Designing a minibinder against the attachment protein from Tsuneonella

The site on this Tsuneonella attachment protein posed an awkward chemical problem. It was a mostly helical surface with acidic, basic and neutral polar side chains close together, and only a few nonpolar ones among them. A binder covering such a surface displaces water from polar groups and has to offer them something in return.

Target sequence: MKIPANAHVAVVDGERFVLMRNAGTVADAKLAHVDDPSLDGEDESGAHGHNDPRSDDYRTQEKLDHAASVASWLNRAVLQHRIESLIIVADPDTMGELRRHYHTALQDVLVGELAKQLTGMPGPDILKAIEAA

Starting minibinder, 70 residues: MSEYERRRAEVRALGKKLEAEMRKEIEKHAPPEKRAKLMKHFLFLMGIARSPKIAREVFDDMVEIAKAAN

The two are predicted to dock like this:
């Protein structure tokens, strides 16, 4: 899919949220990082250090809470008109949880979704993956 | 009660306190015809807040949205 000029690209997994923007054109797209979202570790602050079988269940809940927190941030950014076109890139599980929390305003600006885990990849590789979808 | 359940209860309790304050802020800043919609936005955003920090961010952002609704 083509990335509109100035469109935002949210790259999300169960632990990370990276926001980028097409600082180029549609024909010559260039993803630039945007200031890191304020999604710090309150979900993680008192939860670590459990030495019991429920540690995996706790991590699953942390991933659900992280996805909800990212959706909250994106919803607010859209309602504030800080994001006017949006592409979401996330692994399938994270994408499914994000979708549960979309405000209708977010749906109106959503250009596309790519259900792949691309967090940690350089901008050019993310760009290539989106344009090939 | 698990740590997870305790944390969620704390966020819900904070959300209820902020709800009363949000009604005041919306009445202060927004025209009458927009107040119900703004309150609906706040309740939606607060319903998915998972931490006290996010709940406070939702409140602050909605105050700014209400101010811009004139």
């Amino acid at each position: 899919m083509k990335i509109p000029a100035n469109a935002h690209v949210a790259v999300v997994d169960g632990e990370r949220f990276v926001l980028m923007r097409n600082a180029g054109t549609v024909a010559d797209a260039k993803l630039a990082h945007v200031d890191d979202p304020s999604l710090d570790g309150e979900d993680e602050s008192g939860a670590h250090g459990h030495n019991d079988p429920r540690s995996d269940d706790y991590r699953t809940q942390e991933k659900l809470d992280h996805a909800a927190s990212v959706a909250s941030w994106l919803n607010r950014a859209v309602l504030q008109h800080r994001i006017e076109s949006l592409i979401i890139v996330a692994d399938p599980d994270t994408m499914g949880e994000l979708r549960r929390h979309y405000h209708t305003a977010l749906q109106d600006v959503l250009v596309g979704e790519l259900a792949k885990q691309l967090t940690g990849m350089p901008g050019p590789d993310i760009l290539k993956a989106i344009e090939a979808a | 009660m698990s740590e997870y359940e305790r944390r969620r209860a704390e966020v819900r309790a904070l959300g209820k306190k902020l709800e009363a304050e949000m009604r005041k802020e919306i009445e202060k800043h927004a025209p009458p015809e927009k107040r119900a919609k703004l309150m609906k936005h706040f309740l939606f955003l607060m319903g998915i807040a998972r931490s006290p920090k996010i709940a406070r961010e939702v409140f602050d952002d909605m105050v700014e949205i209400a101010k811009a609704a004139n």

All structures and outcomes here were computed with a structural model, so treat them as plausible predictions that no experiment has checked.

In the starting design, the binder's first helix placed Tyr4 against target Gln61 and Asp65, and binder Arg7 also paired with that aspartate. The second helix laid His41, Phe44, Leu45 and Ile48 across target Ser72, Asn75, Arg76, Leu79 and the stretch from His101 to His103. Binder Arg50 reached target Asp65 from a loop, while the third helix met target Ser69, Arg76, Leu79 and Gln80. In each round, a script mutated the current lead, meaning the best design up to that point.

Round 1. R7M, in the first helix, was predicted to diminish binding sharply. Binder Arg7 had formed a salt bridge with target Asp65. Methionine is also long and flexible but has no charge, so losing the attraction to this acidic spot was a likely cause. The variant could not be placed reliably on the target, and the starting design stayed.

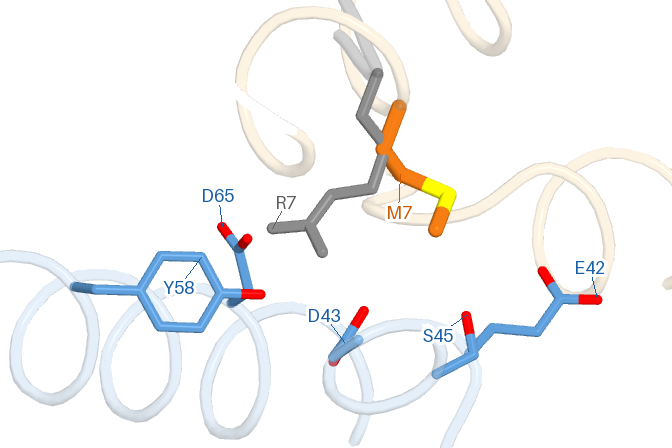
R7M overlaid on the earlier pose near target Asp43 and Asp65, with the old side chain gray, the new one orange and target residues blue. These views use one predicted model apiece and draw its polar contacts as dashes; only those that persist from model to model count as bonds in the text.

Round 2. Y4H+F44Y was predicted to be very harmful and was dropped. Binder Tyr4 had hydrogen-bonded to target Gln61, while binder Phe44 had nestled against target His101, Tyr102 and His103. No dependable complex emerged for the variant. The smaller ring at position 4 may have lost reach, or the added hydroxyl at 44 may have fitted poorly, but the two effects could not be separated.

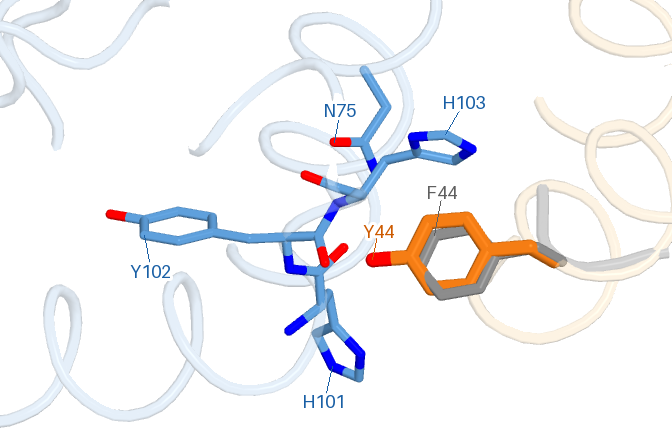
F44Y overlaid on the earlier pose beside target His101, Tyr102 and His103.

Round 3. I54E, in the third helix, was predicted to boost binding and became the current lead. Binder Ile54 had simply rested against target Ser69. Glutamate kept that contact and added a hydrogen bond, suggesting that the serine was better served by a polar partner able to reach it. Binder Ile48 also gained contact with target Ala68, which may have contributed.

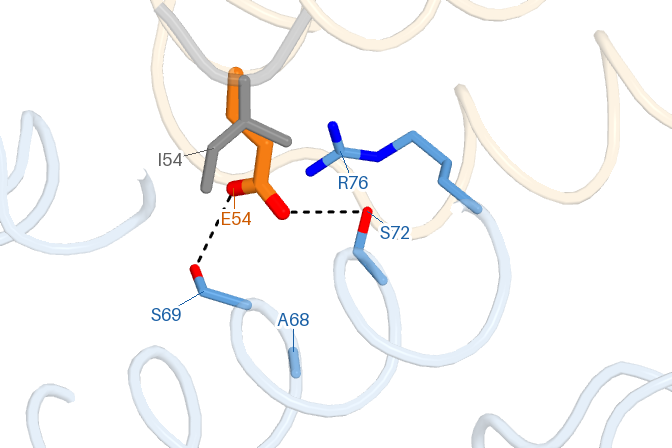
I54E with target Ala68, Ser69, Ser72 and Arg76.

Round 4. The charge reversal E57K was predicted to diminish binding severely, so glutamate stayed. From the third helix, binder Glu57 had made a salt bridge with target Arg76. Lysine would set one positive charge beside another, and that repulsion probably explained why the model found no convincing arrangement for the complex.

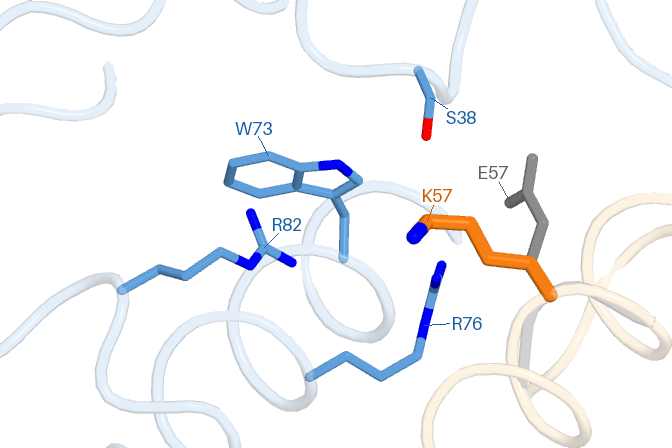
E57K overlaid on the earlier pose near target Trp73, Arg76 and Arg82.

Round 5. E54T was predicted to be highly harmful, and the current lead kept Glu54. That glutamate had hydrogen-bonded to target Ser69, whereas the threonine variant had no trustworthy placement. Threonine can form hydrogen bonds too, so polarity alone was apparently insufficient. Glutamate's longer reach, its charge or both may have mattered.

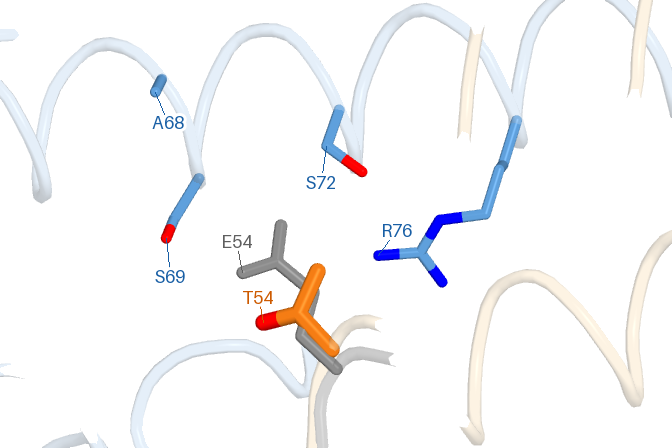
E54T overlaid on the earlier pose near target Ser69 and Ser72.

Round 6. In the second helix, I48T was predicted to diminish binding greatly and was rejected. Binder Ile48 had lain against target Ala68, Ser72 and His101. Threonine still touched the histidine and hydrogen-bonded to the serine, but it lost the alanine. Elsewhere, binder Arg7 gained salt bridges to target Glu62 and Asp65, while binder His41 lost its packing against target His103. The new polar interactions seemingly could not repay the loss of a snug nonpolar fit.

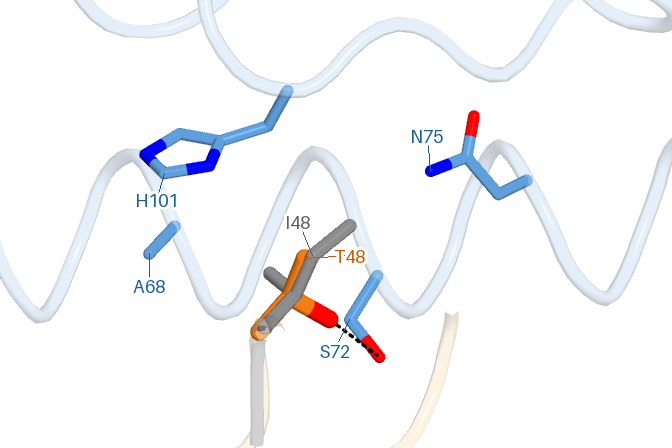
I48T among target Ala68, Ser72, Asn75 and His101.

Round 7. E3L, near the binder's N terminus, was predicted to be harmless but brought no gain, so it was not kept. Binder Glu3 had only grazed target His50 and Asn51, and leucine settled more firmly against the asparagine. A nonpolar contact with a polar side chain at the rim of the interface was probably worth little.

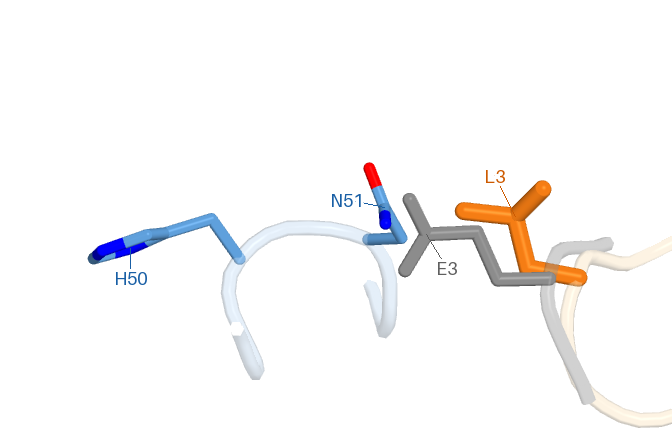
E3L beside target His50 and Asn51.

Round 8. Y4N+R50M was predicted to be strongly harmful and went no further. In the current lead, Tyr4 hydrogen-bonded to target Gln61 and Asp65, and the binder's loop residue Arg50 lay against target Ala68 while forming a salt bridge with the same aspartate. The variant's position was unresolved. Disturbing both partners of that aspartate was a plausible cause, though neither mutation could be blamed individually.

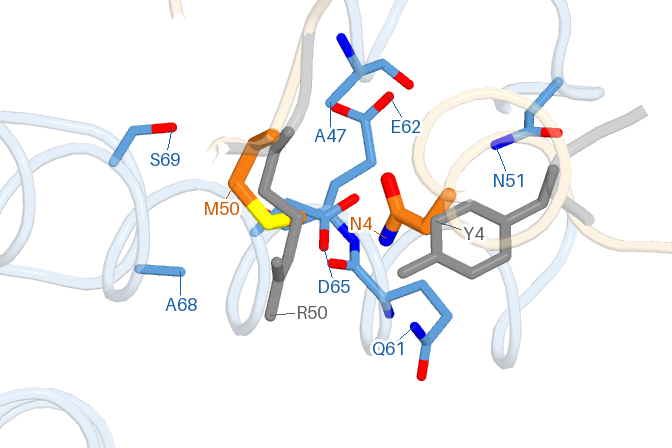
Y4N+R50M overlaid on the earlier pose near target Gln61, Asp65 and Ala68.

Round 9. D61I, in the third helix, was predicted to diminish binding by a wide margin and was discarded. Binder Asp61 had made a salt bridge with target Arg76 and a hydrogen bond with target Gln80, fitting closely against both. Isoleucine can supply neither polar interaction, which likely explained why the variant found no reliable fit.

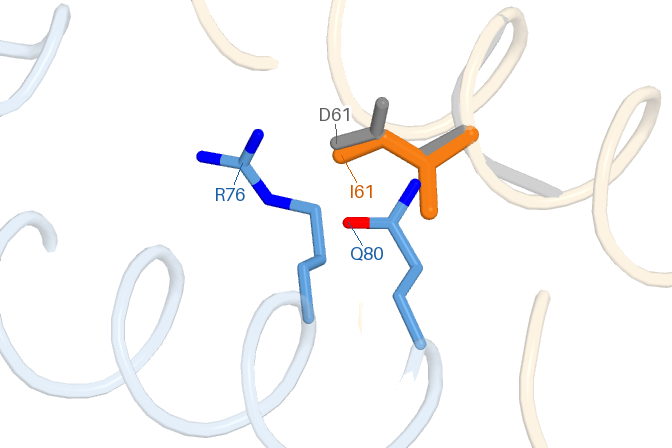
D61I overlaid on the earlier pose beside target Arg76 and Gln80.

Round 10. H41Y was predicted to be very harmful, leaving the current lead unchanged. Binder His41, in the second helix, had touched target Leu79 and His103 and hydrogen-bonded to the latter. Tyrosine's larger ring holds its polar group farther from the backbone and may have overshot that partner, although the complex was too uncertain to confirm this.

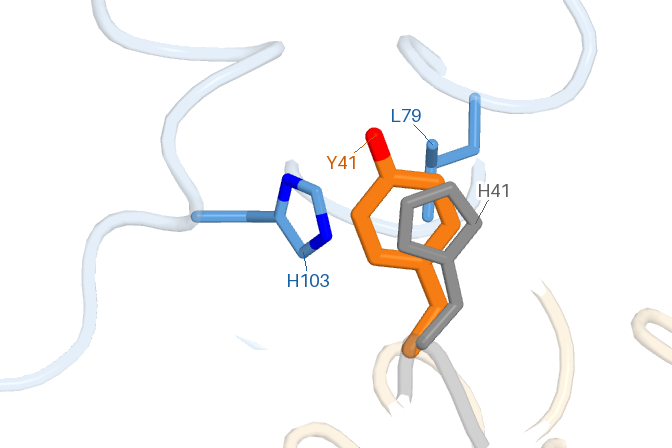
H41Y overlaid on the earlier pose beside target Leu79 and His103.

Round 11. The loop mutation S51Y was predicted to diminish binding drastically, so serine stayed. Binder Ser51 had made no consistent contact with the target, and the variant could not be positioned with confidence, so contacts did not explain the result. Perhaps a bulky ring crowded the target or distorted the loop carrying binder Arg50.

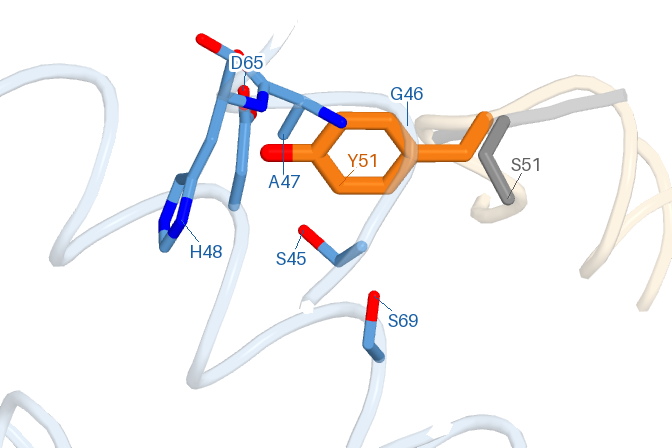
S51Y overlaid on the earlier pose near target Ala47, His48, Asp65 and Ser69.

Round 12. Y4L was predicted to leave binding about the same and was not adopted. Leucine kept contact with target Gln61 but gave up tyrosine's hydrogen bonds to that residue and to target Asp65. Meanwhile, binder Arg8 gained a salt bridge with the aspartate, possibly compensating. The aromatic ring itself therefore appeared dispensable.

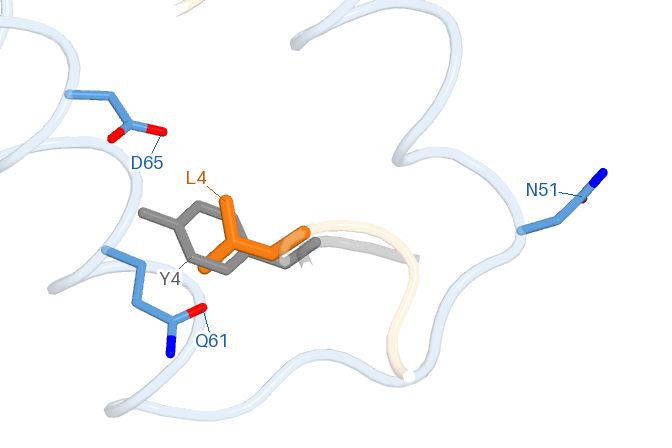
Y4L with target Asn51, Gln61 and Asp65.

Round 13. L45E, in the second helix, was predicted to be severely harmful and was rejected. Binder Leu45 had sat against target Asn75, Arg76 and Leu79. Glutamate might seem a good match for the arginine, yet no credible complex resulted. The leucine probably covered nonpolar parts of these side chains, in a place where burying a charge would be costly.

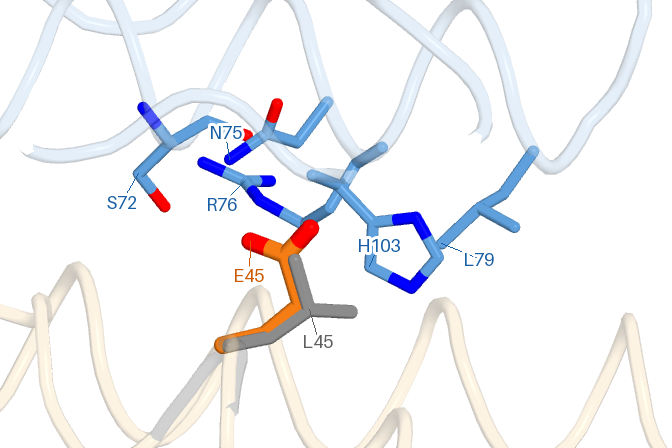
L45E overlaid on the earlier pose near target Asn75, Arg76 and Leu79.

Round 14. Y4R+E57D was predicted to be helpful, and both mutations entered the current lead. Binder Arg4 preserved the packing and hydrogen bond with target Gln61 and formed a salt bridge with target Asp65, where tyrosine had offered a hydrogen bond. The shorter binder Asp57 lost the salt bridge to target Arg76 and only brushed it, and binder His41 lost its packing against target His103. The new charge pair was an appealing explanation, but neither mutation was tested alone. The result also suggested that the lysine in round 4 had suffered more from repulsion than from a missing salt bridge.

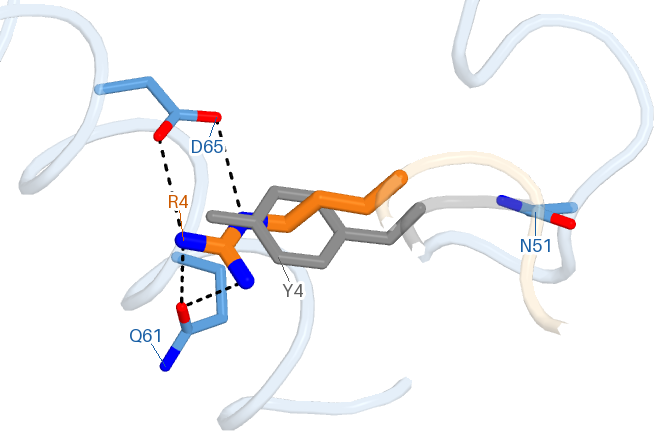
Y4R with target Asn51, Gln61 and Asp65.

Round 15. K53F, early in the third helix, was predicted to diminish binding and was dropped. Binder Lys53 had rested against target Asp40, whereas phenylalanine touched target Ser38 and Gly41 instead. Even without a salt bridge, a flexible positive side chain probably suited this acidic loop better than an aromatic ring did.

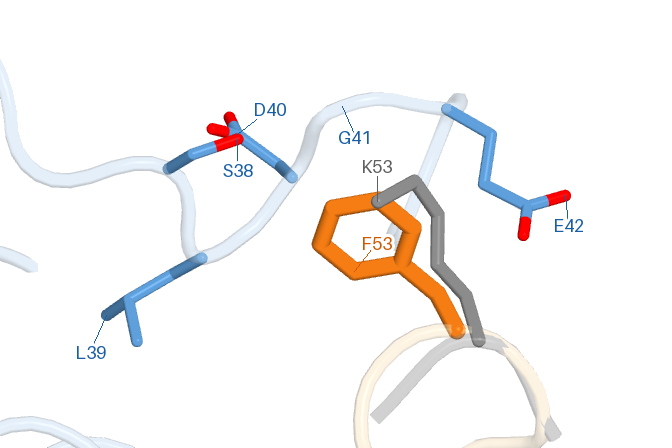
K53F beside target Ser38, Asp40 and Gly41.

Round 16. H41D was predicted to boost binding and was carried forward. Binder His41 had touched target Leu79 and hydrogen-bonded to target His103. Aspartate gave up the leucine contact but kept the hydrogen bond and packed against the histidine. Together with the tyrosine result, this suggested that a compact hydrogen-bond acceptor suited the position better than a ring.

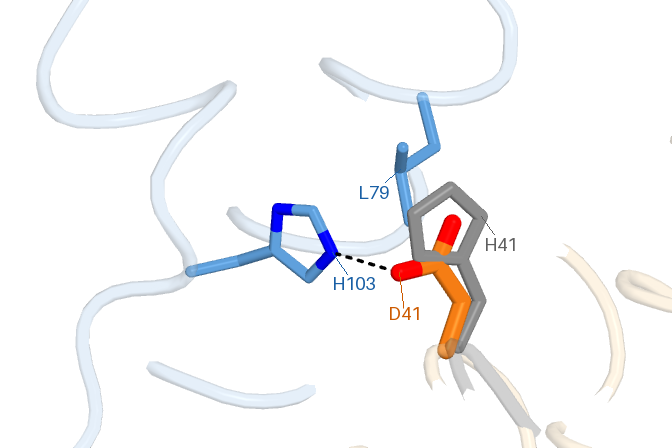
H41D with target Leu79 and His103.

Round 17. The conservative swap K53R was predicted to be harmless, with no advantage, so lysine remained. Arginine lay against target Asp40 just as lysine had. This fitted the idea that the loop preferred a long, positive neighbour and cared little which one.

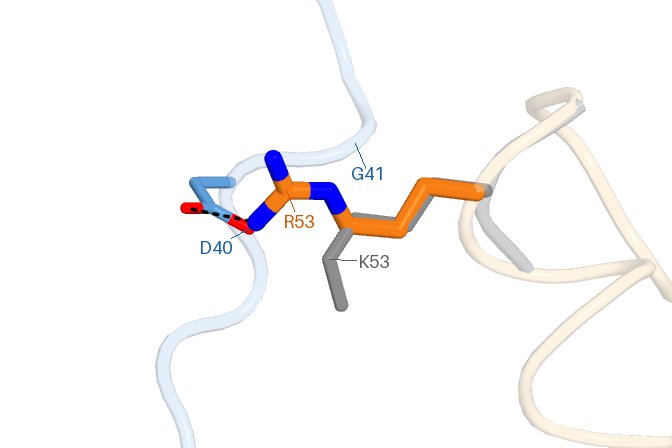
K53R beside target Asp40 and Gly41.

Round 18. V11T, in the first helix, was predicted to make no real difference to binding and was not retained. Neither valine nor threonine made lasting contact with the target. Their similar shapes probably let the binder absorb the change without disturbing the interface.

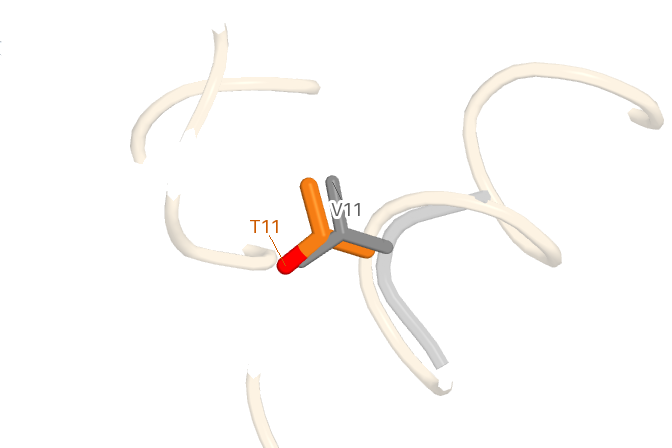
V11T, with no target residue close enough to be drawn.

Round 19. P52F, at the start of the third helix, was predicted to be neutral for binding, and the current lead stood. Neither side chain engaged the target consistently. Unlike neighbouring binder position 51, this position apparently had room for a ring, though nothing to gain from one.

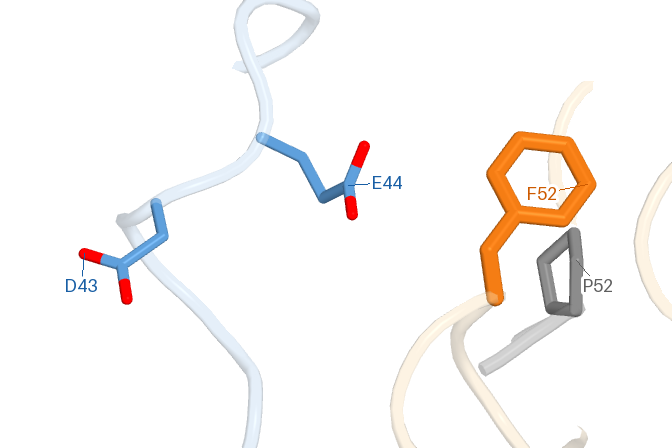
P52F near target Asp43 and Glu44.

The best design overall was the one from round 16, carrying Y4R+H41D+I54E+E57D. It was predicted to bind far better than the starting design, and its interface was modelled with confidence.

Final sequence: MSERERRRAEVRALGKKLEAEMRKEIEKHAPPEKRAKLMKDFLFLMGIARSPKEARDVFDDMVEIAKAAN

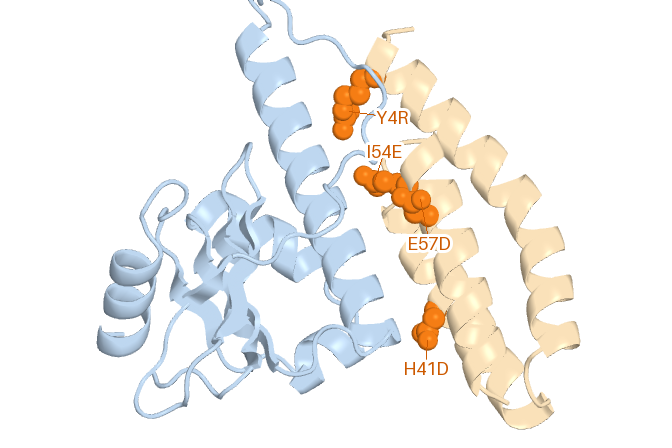
The whole final complex, with the target pale blue, the binder pale orange and side chains that differ from the start as orange spheres.

For this target, the predictions favored a nonpolar centre surrounded by well-matched polar groups. In the centre, binder Phe44 lay against target His101, Tyr102 and His103, binder Leu45 against target Asn75 and Arg76, and binder Ile48 against target Ala68, Ser72 and His101. Binder Val58 and Ile65 added packing but were never varied, and Phe44 was never changed alone.

Around that centre, the predictions favored positive charge facing target Asp65, supplied in the end by binder Arg4 and Arg50, although leucine was tolerated at position 4. Binder Arg7 mattered at the start but was not among the final contacts. Acidic side chains were preferred at binder position 41 for target His103, at 54 for target Ser69, and at 61 for target Arg76 and Gln80. Either lysine or arginine served at binder position 53, beside target Asp40.

The changes to avoid, by the same predictions, were charge or polarity at binder positions 45 and 48, a positive charge at 57, a nonpolar replacement at 7 or 61, a short neutral side chain at 54, and bulky aromatic rings at 41, 51 and 53.